Client: The target is an acylphosphatase from Streptomyces, and the binder is a 64-residue minibinder.

Target sequence: MYRKRVIVSGAVQGVFFRDTCRATAAAQGVHGWVRNLPDSSVEAVFEGETGAVEQLVDWAHEGPPTAGVEHVEVYGEEPEGLDGFEIRETPPSGLSSDPSSGPPPGPDSAPLSGPQSGPPPGPSSAPPPDQDVPGASGGPSGP

Starting binder: SDEKLEEAAKELGVSKEEVEKVLNNEKGEETLLILAKYYSEESGDERKARAIKYILEKWRAKRQ

What is the site like?

Consultant: It spans a target loop, Gly14 to Phe16, the following helix with its charged Arg18, Asp19 and Arg22, and another loop, Pro64 to Thr66. Structures and binding effects alike are computed, not measured, and may be mistaken.

Client: The first variant changes the binder's leucine 12 to glutamate and tyrosine 39 to phenylalanine. What happens?

Consultant: Predicted binding is greatly reduced, so the start remains the running best. Leu12 rests against target Phe16, whereas glutamate brings negative charge near target Asp19. Phenylalanine, lacking a hydroxyl, loses Tyr39's hydrogen bond to target Arg22.

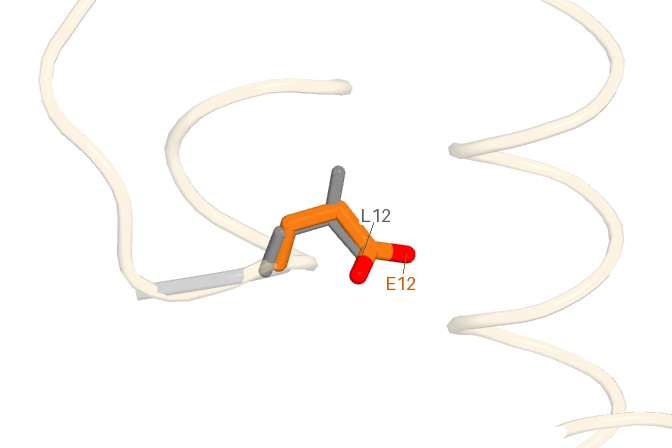
Leucine 12 to glutamate, old binder overlaid on the new pose, with old side chains gray, new ones orange and target residues blue, though none is near enough here. These views use one predicted model apiece and draw its polar contacts as dashes; a bond that most other predictions lack is treated as absent in the text.

Client: What about leucine 12 to lysine with tyrosine 38 to phenylalanine?

Consultant: That is inferior by the score. Lys12 trades target Phe16 for a salt bridge with target Asp19, but nearby target Arg22 may repel it. Phe38 keeps tyrosine's contacts with target Ala23 and Ala26.

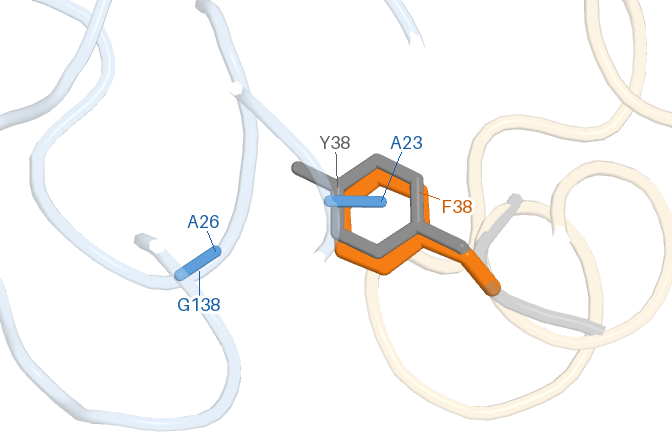
Tyrosine 38 to phenylalanine by target Ala23 and Ala26, old binder overlaid on the new pose.

Client: And glutamate 30 to lysine with threonine 31 to isoleucine?

Consultant: Predicted affinity is lower. Isoleucine still fits against the target but cannot make Thr31's hydrogen bonds to target Thr66, and Lys30 loosens contact with target Pro65. The binder shifts, separating its Leu12 from target Phe16.

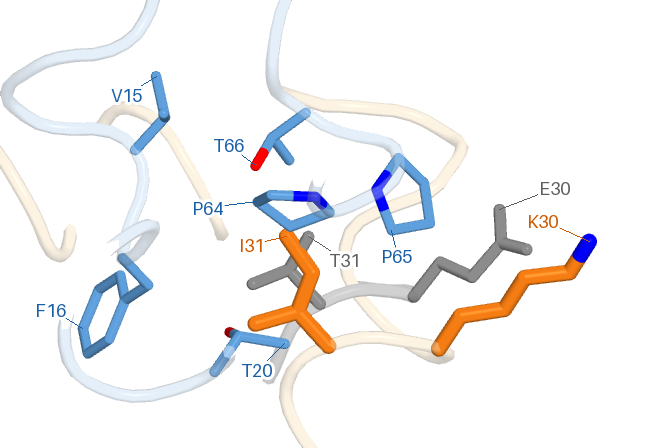
Glutamate 30 to lysine and threonine 31 to isoleucine, with target Phe16, Pro65 and Thr66.

Client: Asparagine 25 to glutamine and glutamate 30 to glutamine?

Consultant: The pair is predicted to be harmful. Both positions keep their contacts, with target Thr66 and Pro65 respectively, so the cause may be indirect: binder Lys27 loses target Thr66, and binder Thr31 loses target Pro64.

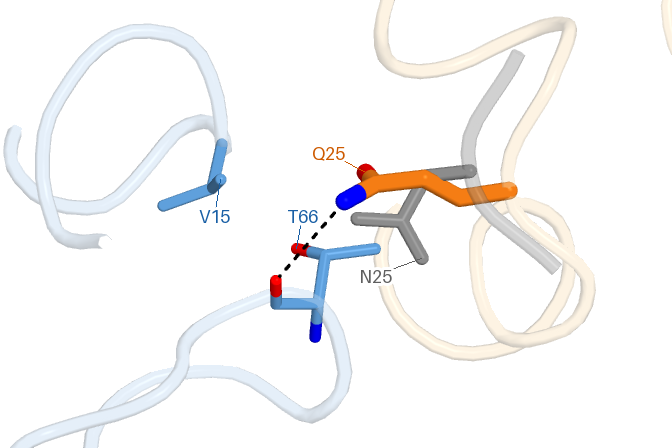
Asparagine 25 to glutamine, with target Val15 and Thr66.

Client: How do lysine 21 to threonine and tyrosine 39 to glutamine fare?

Consultant: This variant is much less likely to bind, by the model. Shorter Thr21 only grazes target Gly14, and Gln39 drops the hydrogen bond to target Arg22. Binder Lys48 now lies near that arginine, possibly adding repulsion.

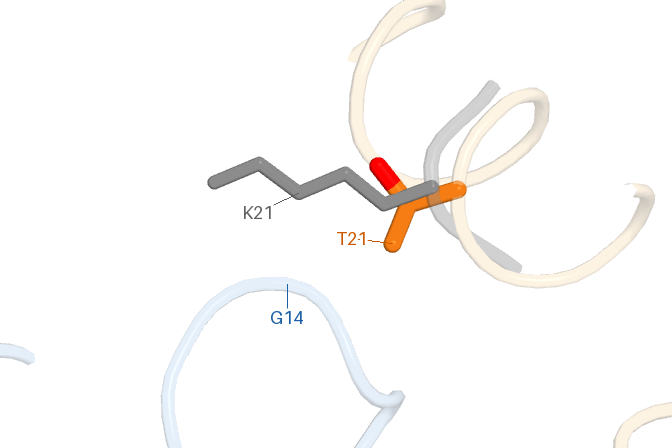
Lysine 21 to threonine, with target Gly14.

Client: Glutamate 18 to histidine, plus leucine 35 to tryptophan?

Consultant: Predicted affinity is far lower, and the binder cannot be placed reliably. In the running best, Glu18 forms a salt bridge with target Arg18, while Leu35 nestles against target Phe16, Asp19 and Thr20. Histidine removes the negative charge, and tryptophan may be too bulky.

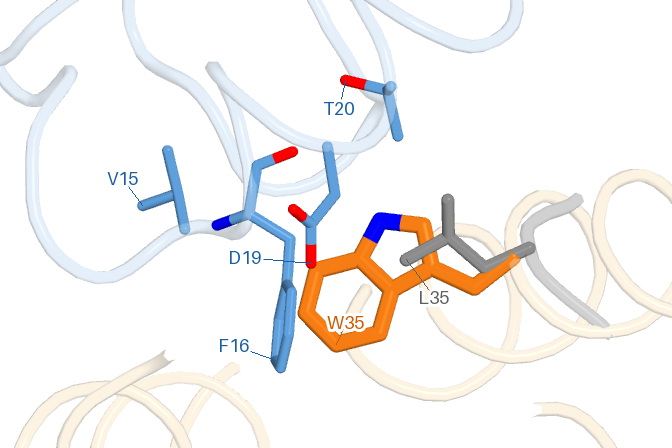
Leucine 35 to tryptophan, superimposed on the earlier pose, with target Phe16, Asp19 and Thr20.

Client: What of lysine 27 to glutamate with threonine 31 to serine?

Consultant: It is far inferior by the score. Both positions go from close contact to merely brushing the target loop around Thr66. Serine keeps a hydroxyl but not the hydrogen bonds, so threonine's methyl may help position it.

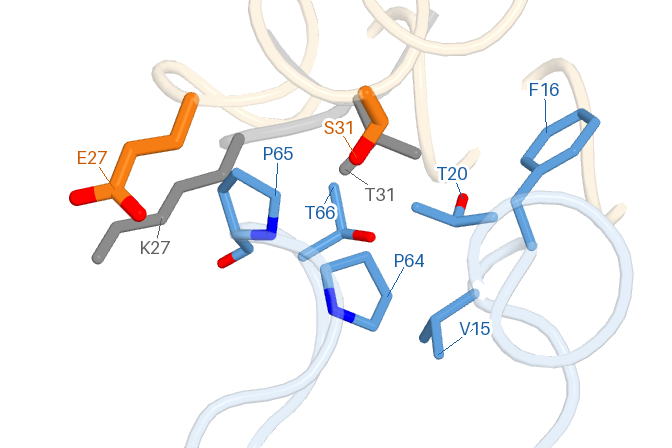
Lysine 27 to glutamate and threonine 31 to serine, with target Pro64, Pro65 and Thr66.

Client: Lysine 21 to asparagine and threonine 31 to tyrosine?

Consultant: Predicted binding is sharply reduced. No dependable arrangement emerges to explain it, though tyrosine may not fit where small Thr31 meets target Pro64 and Thr66.

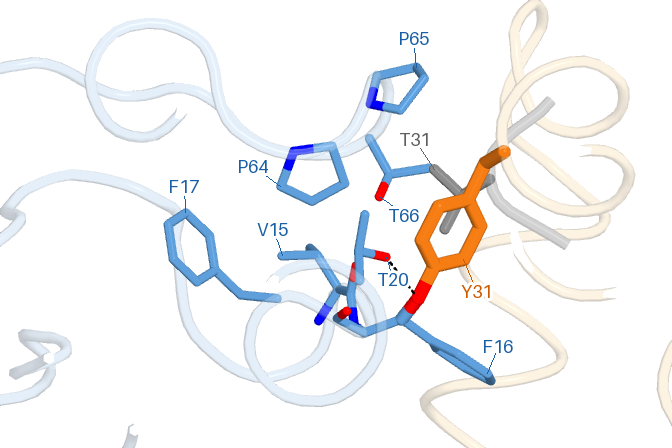
Threonine 31 to tyrosine, with target Phe16, Pro64 and Thr66.

Client: And lysine 27 to proline with leucine 35 to valine?

Consultant: By the model, that is less likely to bind. Pro27 keeps target Pro65 but loses target Thr66, and shorter Val35 no longer reaches target Thr20. Binder Leu12 also leaves target Phe16.

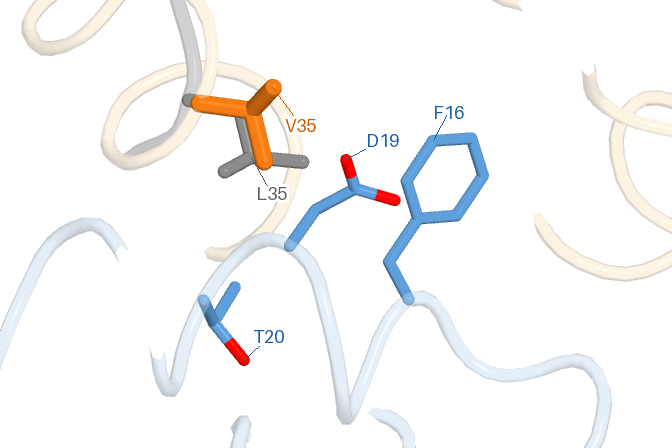
Leucine 35 to valine, with target Phe16, Asp19 and Thr20.

Client: Glutamate 30 to aspartate, with tyrosine 39 to leucine?

Consultant: Predicted affinity is lower. Asp30 still meets target Pro65, but leucine cannot replace tyrosine's hydrogen bond to target Arg22, and the binder moves.

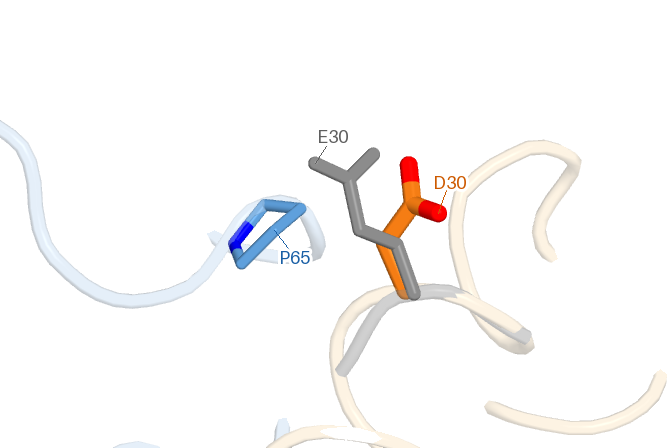
Glutamate 30 to aspartate by target Pro65, old binder overlaid on the new pose.

Client: What comes of threonine 31 to leucine and leucine 35 to phenylalanine?

Consultant: Together they are predicted to be very harmful, leaving the binder's placement uncertain. Leu31 has no hydroxyl for target Thr66, and Phe35 may crowd the surface around target Phe16.

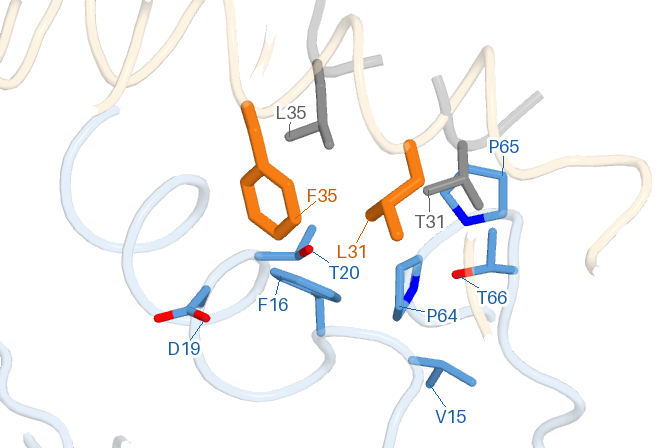
Threonine 31 to leucine and leucine 35 to phenylalanine, with target Phe16, Thr20 and Thr66.

Client: Valine 22 to threonine and lysine 53 to leucine?

Consultant: Predicted binding is improved, and this becomes the running best. Thr22 keeps target Phe16 but loses target Val15, while position 53 makes no lasting target contact either way. Binder Thr31 gains target Phe16, yet other contacts lapse and binder Glu18 nears the like-charged target Asp19. The contacts don't clearly explain the gain.

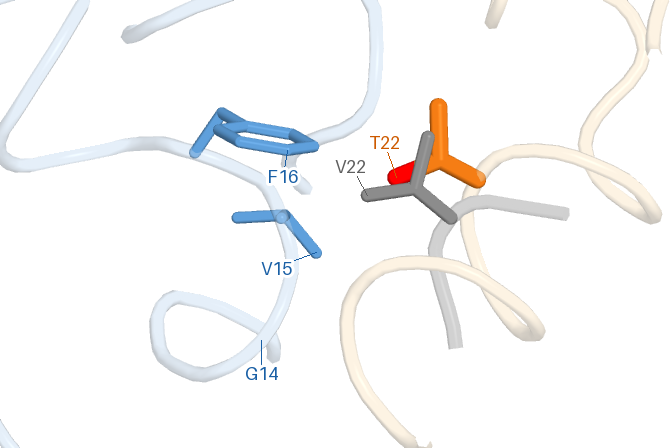
Valine 22 to threonine, with target Gly14, Val15 and Phe16.

Client: From there, glutamate 18 to phenylalanine and isoleucine 34 to leucine?

Consultant: The result is far inferior by the score. Phe18 touches target Gly14, Val15 and Thr66, but forfeits the salt bridge to target Arg18 and a hydrogen bond to target Phe16's backbone. Position 34 moves from target Pro65 to target Ala23 and Thr24, and binder Thr31 and Tyr39 both lose hydrogen bonding.

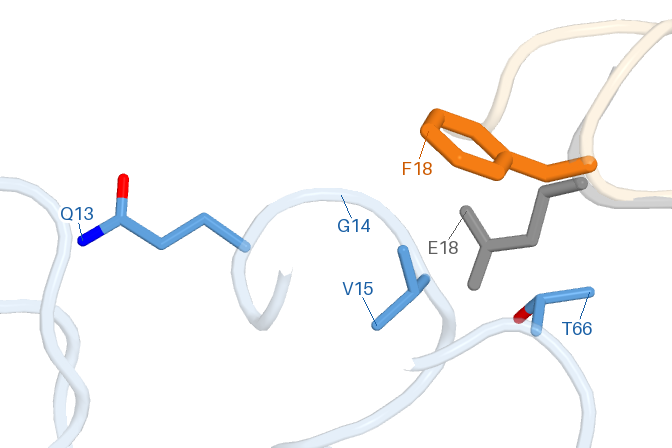
Glutamate 18 to phenylalanine by target Gly14, Val15 and Thr66, old binder overlaid on the new pose.

Client: And lysine 21 to phenylalanine with glutamate 41 to lysine?

Consultant: Predicted affinity is much higher, making this the running best. Where Lys21 only skims target Gln13 and Gly14, Phe21 lies against target Val15, plausibly burying nonpolar surface. The binder shifts, and its Glu18 now hydrogen-bonds to the backbone of target Val15 and Phe16, without the salt bridge. Position 41 has no stable target contact before or after, but may share the credit.

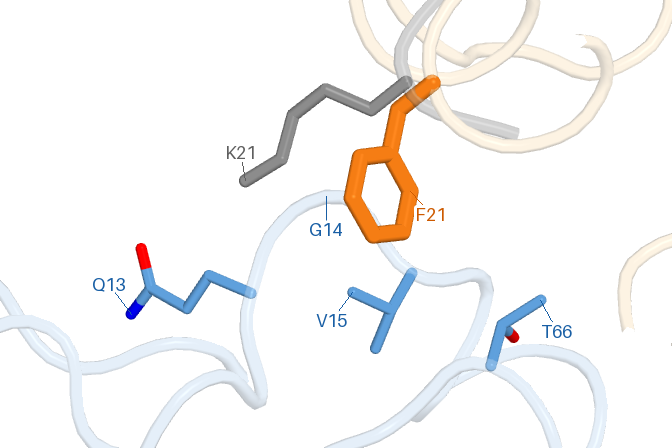
Lysine 21 to phenylalanine, with target Gln13, Gly14 and Val15.

Client: Lysine 27 to methionine, plus leucine 35 to histidine?

Consultant: Binding is far less likely, by the model, and no trustworthy pose results. Lys27 normally meets target Pro65, and polar histidine may be a poor substitute for Leu35 beside target Phe16.

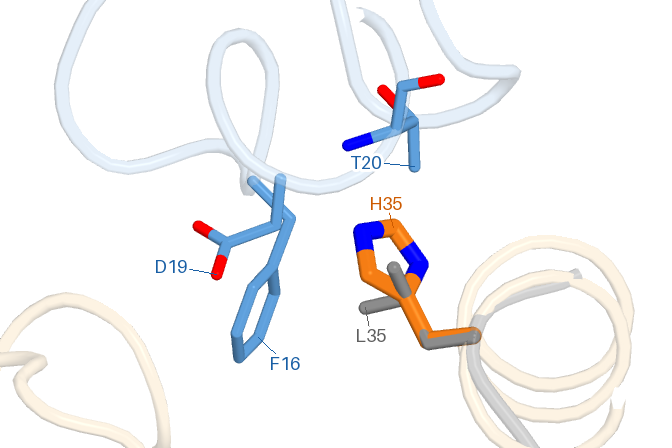
Leucine 35 to histidine, superimposed on the earlier pose, with target Phe16, Asp19 and Thr20.

Client: What about glutamate 18 to aspartate with phenylalanine 21 to histidine?

Consultant: Predicted binding is reduced. Asp18 keeps the charge but loses the hydrogen bonds to the target backbone, suggesting that reach matters. His21 gives up target Val15, and the binder repositions.

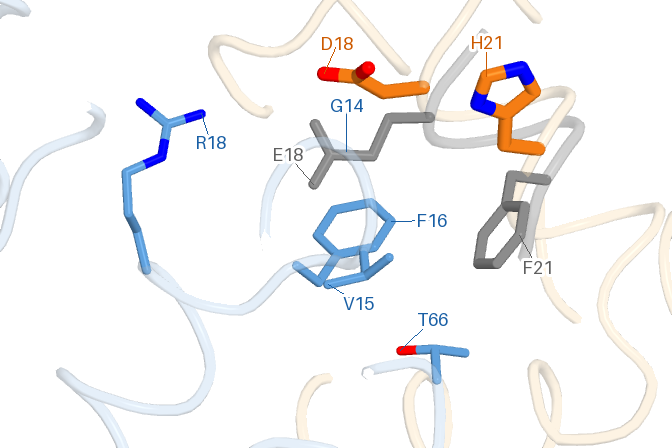
Glutamate 18 to aspartate and phenylalanine 21 to histidine, with target Gly14, Val15 and Phe16.

Client: Leucine 12 to glutamate and leucine 35 to alanine?

Consultant: They are predicted to be severely harmful, with no convincing placement for the binder. Both leucines contact target Phe16 in the running best, so its ring probably loses much of its nonpolar cover.

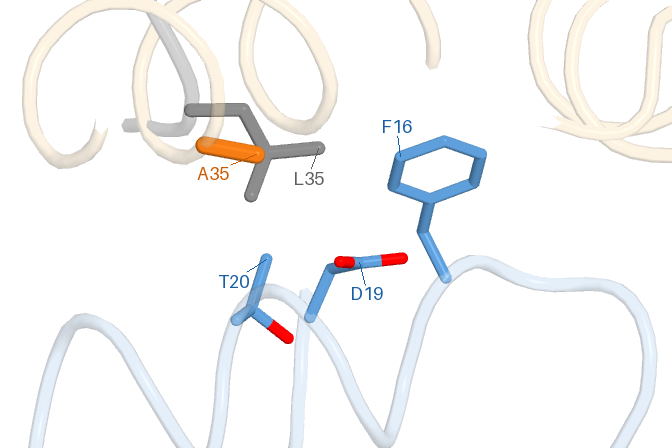
Leucine 35 to alanine, with target Phe16, Asp19 and Thr20.

Client: And glutamate 30 to aspartate with tyrosine 39 to lysine?

Consultant: Predicted affinity is much lower. Asp30 retains target Pro65 as the binder shifts. Tyr39 hydrogen-bonds to target Asp19 and Arg22, whereas lysine loses those bonds and puts positive charge beside the arginine.

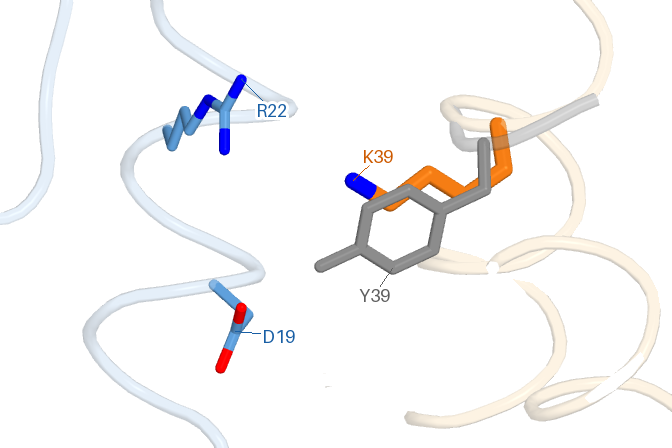
Tyrosine 39 to lysine, with target Asp19 and Arg22.

Client: Which design is best overall?

Consultant: The one carrying lysine 21 to phenylalanine, valine 22 to threonine, glutamate 41 to lysine and lysine 53 to leucine. It is far superior to the start by the score, with a confidently predicted interface.

Its sequence: SDEKLEEAAKELGVSKEEVEFTLNNEKGEETLLILAKYYSKESGDERKARAILYILEKWRAKRQ

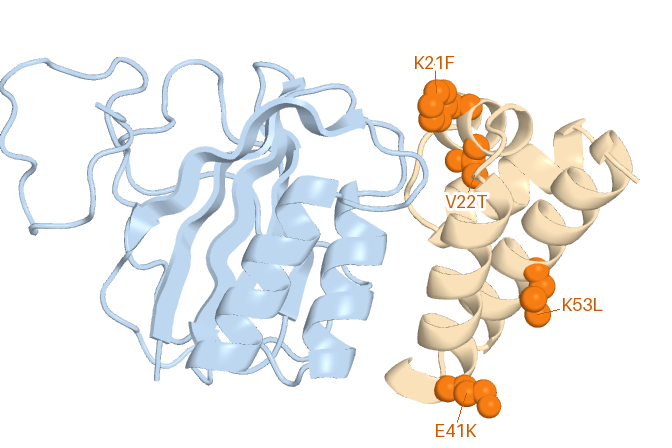
The final complex, target pale blue and binder pale orange, with side chains that differ from the start as orange spheres.

Client: So what does this target want from a binder?

Consultant: The replacements come in pairs, so individual roles are inferred. The predictions favor covering target Phe16 with binder Leu12, Val14, Thr22 and Leu35, and setting an aromatic Phe21 against target Val15. They also favor well-placed hydrogen bonds: a long, acidic Glu18 to that target loop's backbone, a compact Thr31 to target Thr66, and Tyr39's hydroxyl to target Asp19 and Arg22. In the binder, they argue against charge at position 12, larger, smaller or polar substitutes for Leu35, and giving up Glu18, Thr31 or Tyr39.